User: A glutamate on a helix of this bacterial SMI1/KNR4 family protein faces three positively charged side chains of a nanobody. How does the interface fit around it?

Target: MTIIECISSLKNLYHSEGATDDSIAEVEKKLNLRLADDYKEYVSKYGVISAKGIELTGIISSKRLNVADVTLNERELNPNFPDDMYVIENVGIDGILLLQKTNGSIYEFIPNKISVKVYDNLTEYLRTKI

Starting nanobody: QVQLQESGGGLVQAGSSLRLACAATGSSLTGYKVGWYRQAPGKQRGMVAIIRADGSTRYADSVKGRFTISRDNAKNTVYLQMNSLKPEDTATYYCHARNYPPGGPLPGNTKYWGQGTQVTVSS

Co-folded model of the target and the binder:
């Protein structure tokens, strides 16, 4: 199952306009890291998404959901925030965040704790929401 | 390689002022985002004030209007002026510096912490 096929199967899917390659490159420059391939494919097609039980970051003008703005904000607020990861979702409970690395691995970040790998990629995470 | 040394902490009464200094050696702080973070026993280390490379600043809501962060490039030092101190400002204050070179390679060892300075505010 591709990331695009997985997203298209989500209930109550809402999305913005797909991101350009230039806007993706600008995010990588701002964060000084590479985005994972599945995340780039996702934002290229959809920009950002929300669905039942999910609100992902992506590439959009709103600072609240823009992956660069959200990640930079968390880097400023949370001194333990890992430099090689970006925020893909704010779970909405006690500052718990889902983060992704360049290799696609998904981590749960909990304040004052070591981040813990929870999924191999974005598709694996999103399958739990179908 | 940057080393950060905080100074200026102490024991003061509520309503007093203190000025913390974060002096850097080994490299210039020009281009760095520099911030003050504080941690009280049993609490998370939290952001107090940040001065960014472009000179813009950010403050935690709890200190806005009372604290001022500033940079002195000639002394390679960042200051935190703390006015109208309250007992809840009691904490260890840490300096943090971070640099992301524009258009450069992916991140390495580009962030640094000081060892901290204690601020205690009695009622």
């Amino acid at each position: 199952m591709t990331i695009i096929e997985c997203i298209s199967s989500l209930k109550n899917l809402y999305h913005s306009e797909g991101a350009t390659d230039d806007s993706i490159a600008e995010v990588e420059k701002k964060l000084n890291l590479r985005l994972a391939d599945d995340y780039k494919e996702y934002v290229s097609k959809y920009g950002v998404i929300s669905a039942k039980g999910i609100e992902l970051t992506g590439i959009i003008s709103s600072k609240r959901l823009n992956v660069a703005d959200v990640t930079l904000n968390e880097r400023e607020l949370n001194p333990n925030f890992p430099d090689d990861m970006y925020v893909i979702e704010n779970v909405g409970i006690d500052g718990i965040l889902l983060l992704q690395k360049t290799n696609g691995s998904i981590y749960e970040f909990i304040p004052n704790k070591i981040s813990v790998k929870v999924y191999d990629n974005l598709t694996e995470y999103l399958r739990t929401k179908i | 390689q940057v080393q950060l040394q905080e100074s200026g902490g102490g024991l003061v009464q509520a309503g007093s002022s203190l000025r913390l200094a974060c002096a850097a050696t080994g490299s210039s702080l020009t281009g760095y985002k520099v911030g003050w973070y504080r941690q009280a026993p049993g609490k998370q280390r939290g952001m107090v004030a940040i001065i960014r490379a472009d000179g813009s600043t950010r403050y935690a809501d709890s200190v806005k209007g009372r604290f001022t962060i500033s940079r002195d490039n000639a002394k390679n030092t960042v200051y935190l002026q703390m006015n109208s101190l309250k007992p809840e400002d009691t904490a260890t204050y840490y300096c943090h510096a971070r640099n992301y070179p524009p258009g450069g390679p992916l991140p390495g060892n580009t962030k640094y912490w000081g060892q901290g300075t204690q601020v205690t505010v009695s009622s």

Reply: All structures and binding effects here are computed, not measured. Numbering is sequential along each chain, with no antibody scheme.

That glutamate, target Glu76, forms salt bridges with nanobody Lys33 in CDR1 and Arg52 and Arg58 in CDR2. Framework Tyr37 and Trp113 rest on target Pro79, while Arg98 and Lys111 in CDR3 pair with target Asp83.

User: The first step mutates the nanobody's CDR3 with Arg98Asp and Leu106Phe. What happens?

Reply: The predicted effect is neutral, so the starting design remains the parent sequence. Asp98 gives up the bridge to target Asp83 but also removes a positive charge near target Arg75, possibly an even trade. Phe106 only grazes target Asn32, where leucine lay against Leu33 and Arg34.

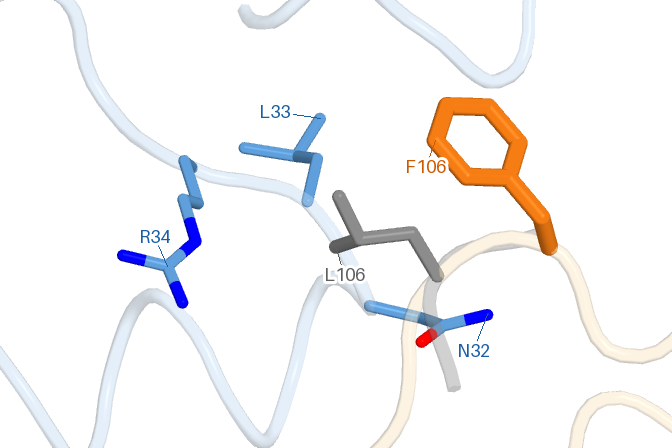
Leu106Phe beside target Asn32, Leu33 and Arg34, with the old side chain gray, the new one orange and the target's residues blue. Only one of the repeated predictions is pictured each time, with dashes for its possible hydrogen bonds; the discussion ignores those that don't recur across predictions.

User: What about Arg58Ala, Gly103Ala and Leu106Phe?

Reply: A large predicted loss, with no reliable binding pose. Arg58 hydrogen-bonds to target Asn73, bridges to Glu76 and lies against Leu77, which alanine cannot do. That is the likeliest cause, though Gly103, grazing target Lys29, changes too.

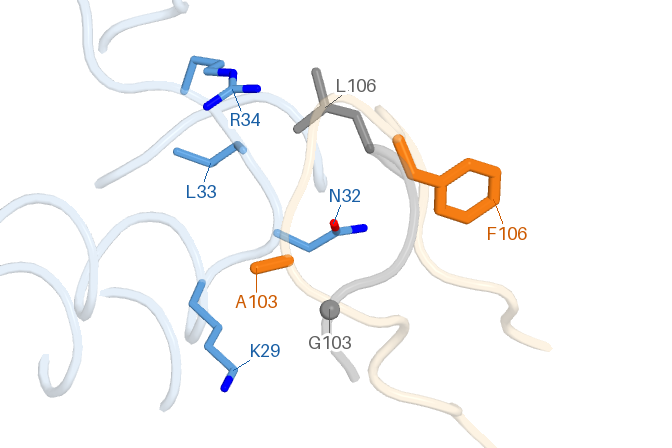
Leu106Phe and Gly103Ala near target Lys29, Asn32, Leu33 and Arg34.

User: And Ile50Arg, Arg52Tyr and Arg98Ser?

Reply: The predicted effect is strongly negative, and the pose is uncertain. Ile50 and Arg52 both meet target Glu76, so crowding it and removing a charged partner may each hurt. Serine also lacks Arg98's charge for target Asp83.

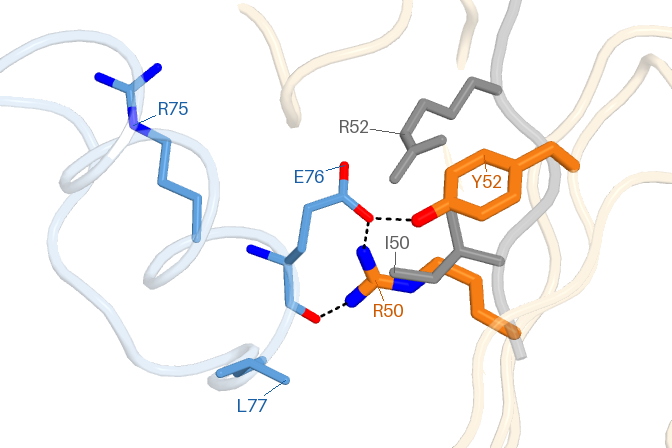
Ile50Arg and Arg52Tyr by target Arg75, Glu76 and Leu77.

User: How do Arg58Lys and Gly103Pro fare?

Reply: They bring a large predicted loss. Lys58 keeps the bonds to target Asn73 and Glu76 but loses Leu77, suggesting that arginine's broad, flat tip matters beyond its charge. Pro103 now presses on target Lys29 and could share the blame.

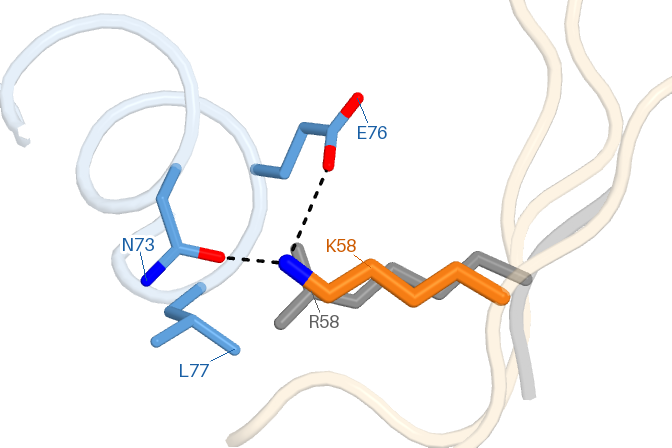
Arg58Lys with target Asn73, Glu76 and Leu77.

User: What do Lys33Asn and Asn99Arg do?

Reply: They give a predicted gain and become part of the parent sequence. Asn33 only brushes target Glu76, giving up lysine's bridge, and position 99 in CDR3 has no stable contact either way. The contacts don't explain the gain, though a third positive charge at that glutamate may be surplus.

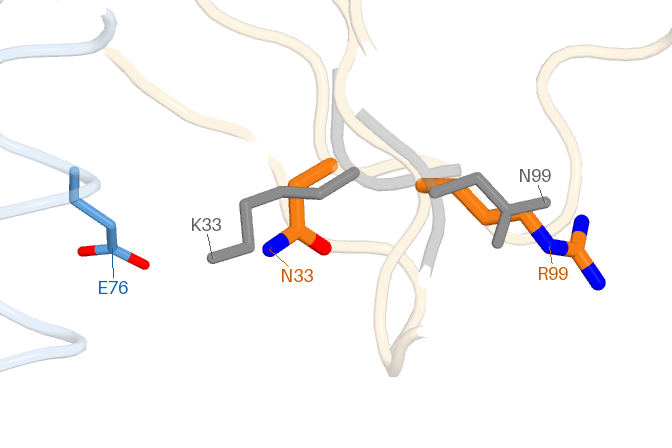
Lys33Asn and Asn99Arg with target Glu76.

User: Next, Ile50Arg with Arg58Ser?

Reply: The predicted loss is large, and no dependable pose emerges. Serine is too short to span target Asn73, Glu76 and Leu77, and an arginine replacing Ile50's compact contact with Glu76 does not compensate.

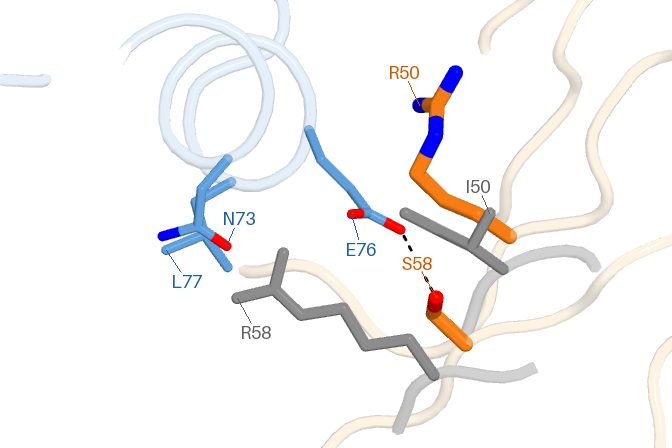
Arg58Ser and Ile50Arg near target Asn73, Glu76 and Leu77.

User: Arg58Ser, Arg98Lys and Lys111Gln?

Reply: The predicted effect is sharply negative, with the pose unresolved. Besides removing Arg58, this step alters both partners of target Asp83, neutralizing one. Either site could contribute.

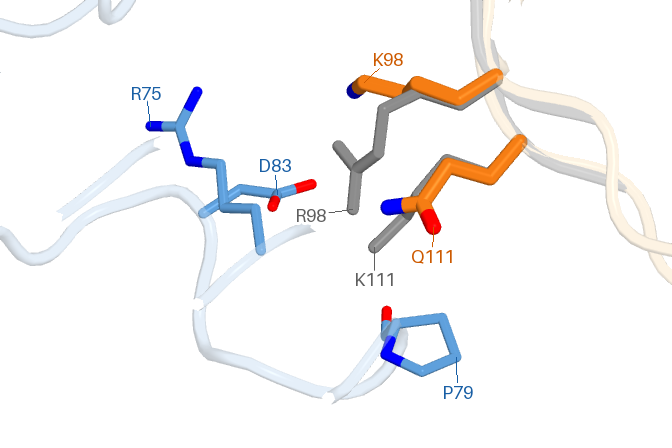
Arg98Lys and Lys111Gln, laid onto the parent's pose, near target Arg75, Pro79 and Asp83.

User: What comes of Pro102Glu and Lys111Arg?

Reply: Predicted binding is about unchanged, and the parent sequence stays. Arg111 keeps the bridge to target Asp83 and adds hydrogen bonds to the backbone of Pro79 and Phe81. Glu102 loses proline's contact with target Asn32, perhaps offsetting that.

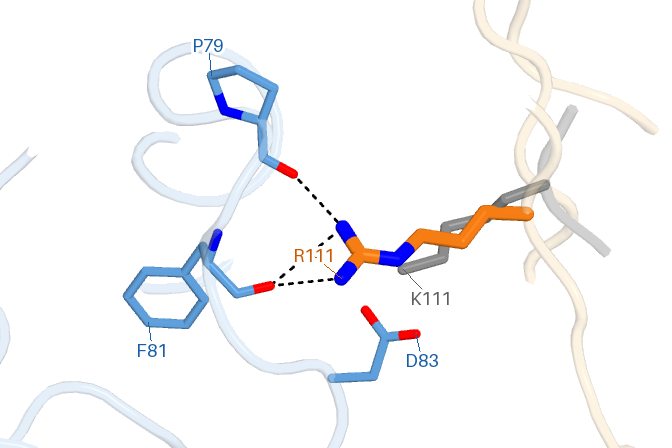
Lys111Arg with target Pro79, Phe81 and Asp83.

User: And Arg52Gly with Arg98Lys?

Reply: A large predicted loss follows, without a trustworthy pose. Lysine keeps the charge that position 98 offers target Asp83, whereas glycine erases Arg52's bridge to Glu76, making it the stronger suspect.

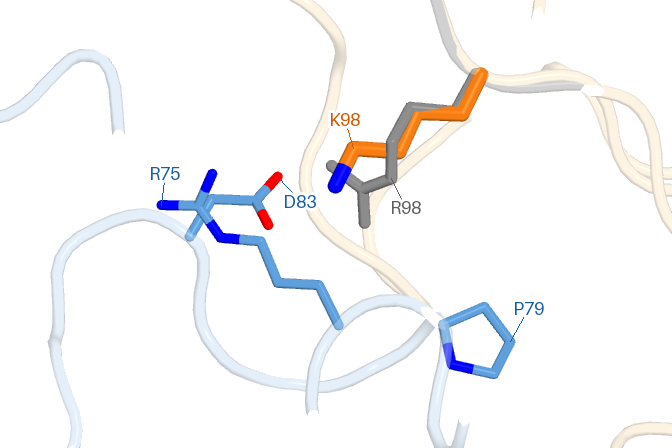
Arg98Lys, laid onto the parent's pose, near target Arg75, Pro79 and Asp83.

User: How about Asn33Arg and Arg58Gln?

Reply: The predicted effect is heavily negative, and the nanobody finds no clear pose. Glutamine can hydrogen-bond but cannot form Arg58's salt bridge to target Glu76. Restoring a positive charge at nearby position 33 appears to be no substitute.

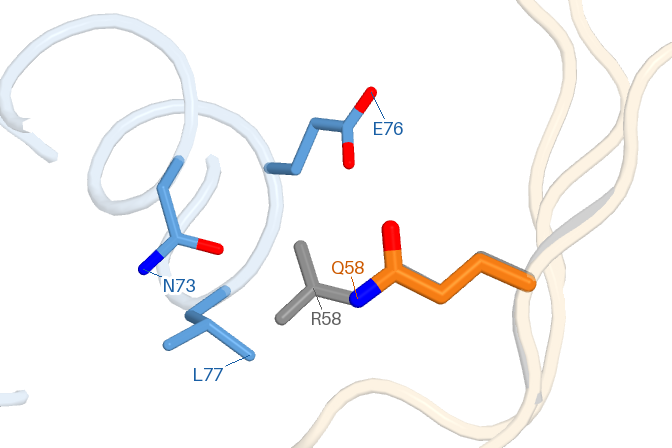
Arg58Gln, laid onto the parent's pose, near target Asn73, Glu76 and Leu77.

User: Thr30Ser and Gly31Thr, in CDR1?

Reply: There is no real predicted change, so neither is kept. Neither position holds a steady contact with the target before or after.

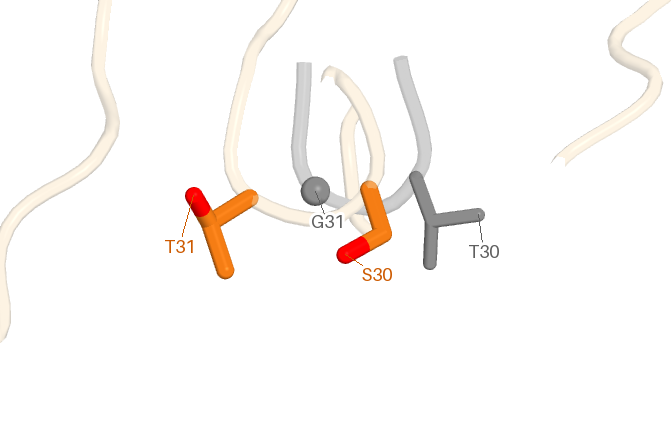
Thr30Ser and Gly31Thr, with no target residue close enough to draw.

User: What about Gly31Ser, Asn109Ser and Thr110Leu?

Reply: The predicted effect is positive, and all three join the parent sequence. Only Ser109 reaches the target, lightly touching Asn32 and Asp83. Elsewhere in CDR3, Tyr100 settles against target Asn32 and regains a starting hydrogen bond to Arg75, while Pro107's backbone bonds to Asn32. The loop may sit better, but no single mutation can be credited.

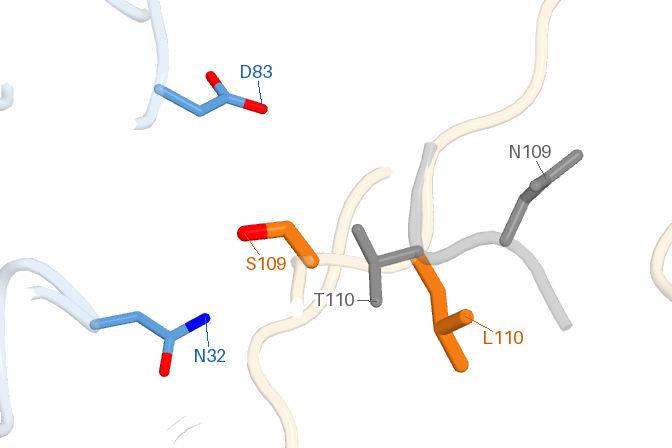
Asn109Ser and Thr110Leu near target Asn32 and Asp83, with the old binder laid onto the new pose.

User: Arg58Lys with Tyr100Gln?

Reply: That is a predicted loss. Lys58 again holds target Asn73 and Glu76 but misses Leu77. Gln100 drops tyrosine's contacts with target Asn32 and Arg75, and Pro107's backbone bond goes too.

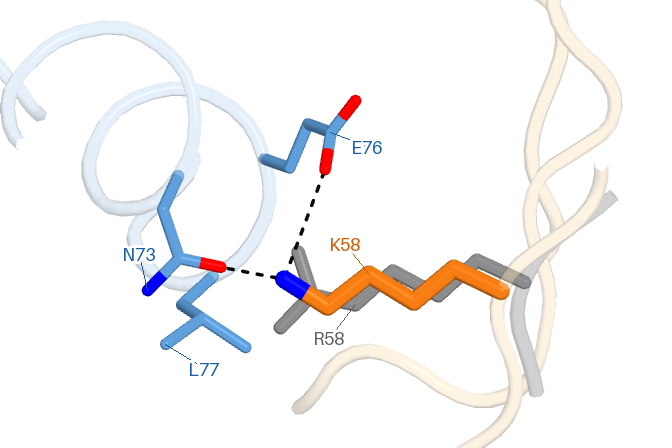
Arg58Lys beside target Asn73, Glu76 and Leu77.

User: Ser31Thr, Ala53Ser and Pro107Gly?

Reply: The prediction stays about level, leaving the parent sequence in place. Positions 31 and 53 remain off the target. Gly107 loses the backbone bond to target Asn32 and Tyr100 lets go, but Pro102 meets target Asn32 and Arg98 leans on Arg75. CDR3 seems to have more than one workable arrangement.

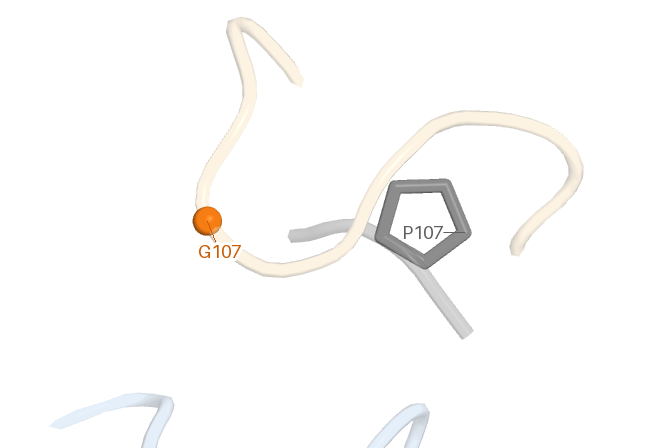
Pro107Gly, with the old binder laid onto the new pose and no target residue close enough to draw.

User: What happens with Arg52Met and Arg98Asp?

Reply: The predicted loss is large, with no credible pose. Both mutations remove salt bridges, to target Glu76 and Asp83 respectively. Since Asp98 was tolerated in the first step, the uncharged Met52 is the likelier cause.

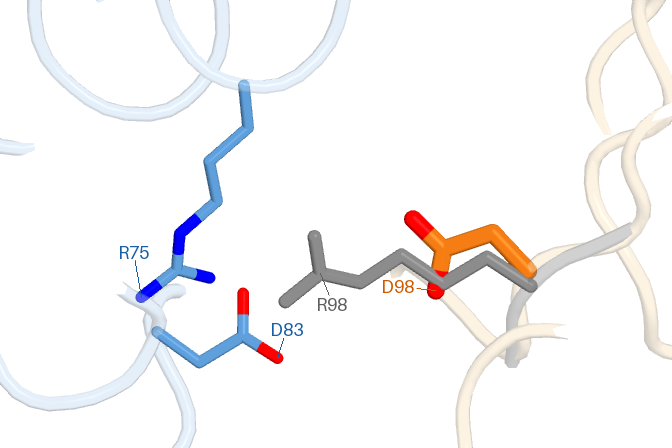
Arg98Asp, laid onto the parent's pose, near target Arg75 and Asp83.

User: Leu106Ile and Ser109Arg?

Reply: Their predicted effect is negative. Leu106 lay against target Asn32 and Ser109 grazed it, and neither replacement holds a contact. Tyr100 and Pro107 also detach, so the branched isoleucine or bulky arginine may unsettle the loop.

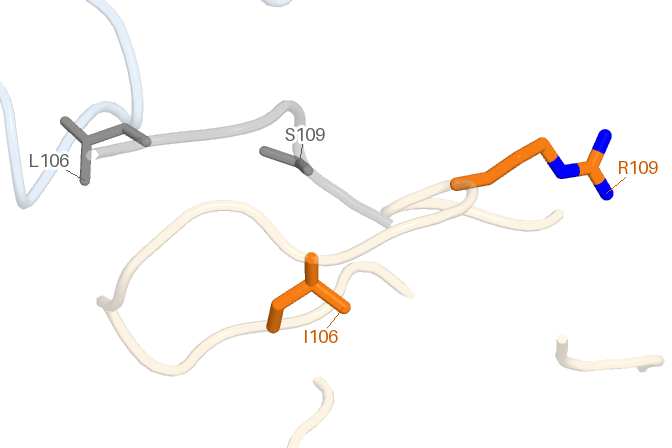
Leu106Ile and Ser109Arg, with the old binder laid onto the new pose and no target residue close enough to draw.

User: And Arg58Ser with Pro105Ile?

Reply: This pair gives a predicted loss. Ser58 loses target Asn73, Glu76 and Leu77, the pose shifts, and Tyr100 disengages. Ile105 gains a contact with target Asn32, apparently too little to make up for it.

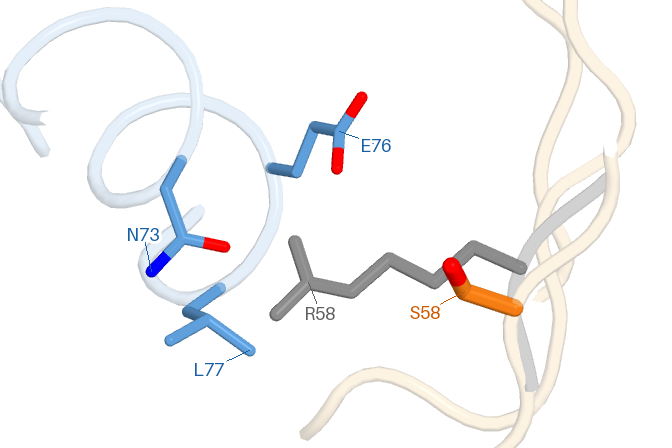
Arg58Ser with target Asn73, Glu76 and Leu77.

User: Which design is best overall, and what does this target want?

Reply: The best carries Gly31Ser, Lys33Asn, Asn99Arg, Asn109Ser and Thr110Leu, for a large predicted gain over the start and a confidently modelled interface.

Final nanobody: QVQLQESGGGLVQAGSSLRLACAATGSSLTSYNVGWYRQAPGKQRGMVAIIRADGSTRYADSVKGRFTISRDNAKNTVYLQMNSLKPEDTATYYCHARRYPPGGPLPGSLKYWGQGTQVTVSS

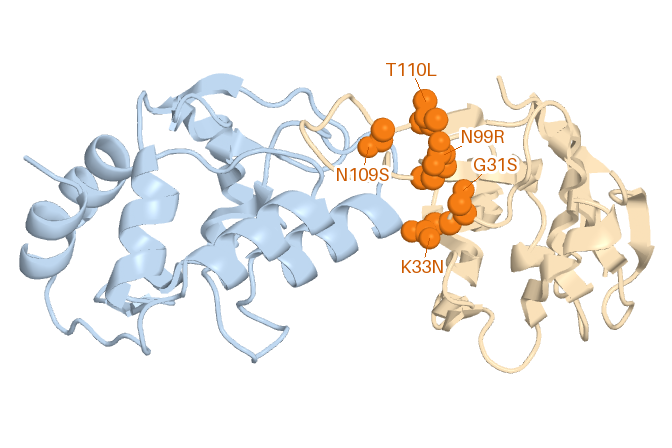
The final complex, with the target pale blue, the nanobody pale orange and side chains that differ from the start as orange spheres.

The predictions favor arginines at nanobody positions 52 and 58 around target Glu76, with Arg58 also reaching Asn73 and Leu77, and a compact hydrophobic residue at 50. Every step replacing one of these gives a predicted loss, though always alongside other mutations. Position 33 needs no charge.

Aromatic Tyr37 and Trp113 cover target Pro79 and Met47 rests on Leu77, although none is varied here. Lysine or arginine at 111 suits target Asp83, while the charge at 98 seems negotiable. Around target Asn32, the favored CDR3 has Tyr100, Leu106 and a small residue at 109, with some freedom in its exact contacts.

The predictions argue most against shortening or neutralizing either CDR2 arginine, even swapping Arg58 for lysine, and against counting on a nearby positive charge to replace it.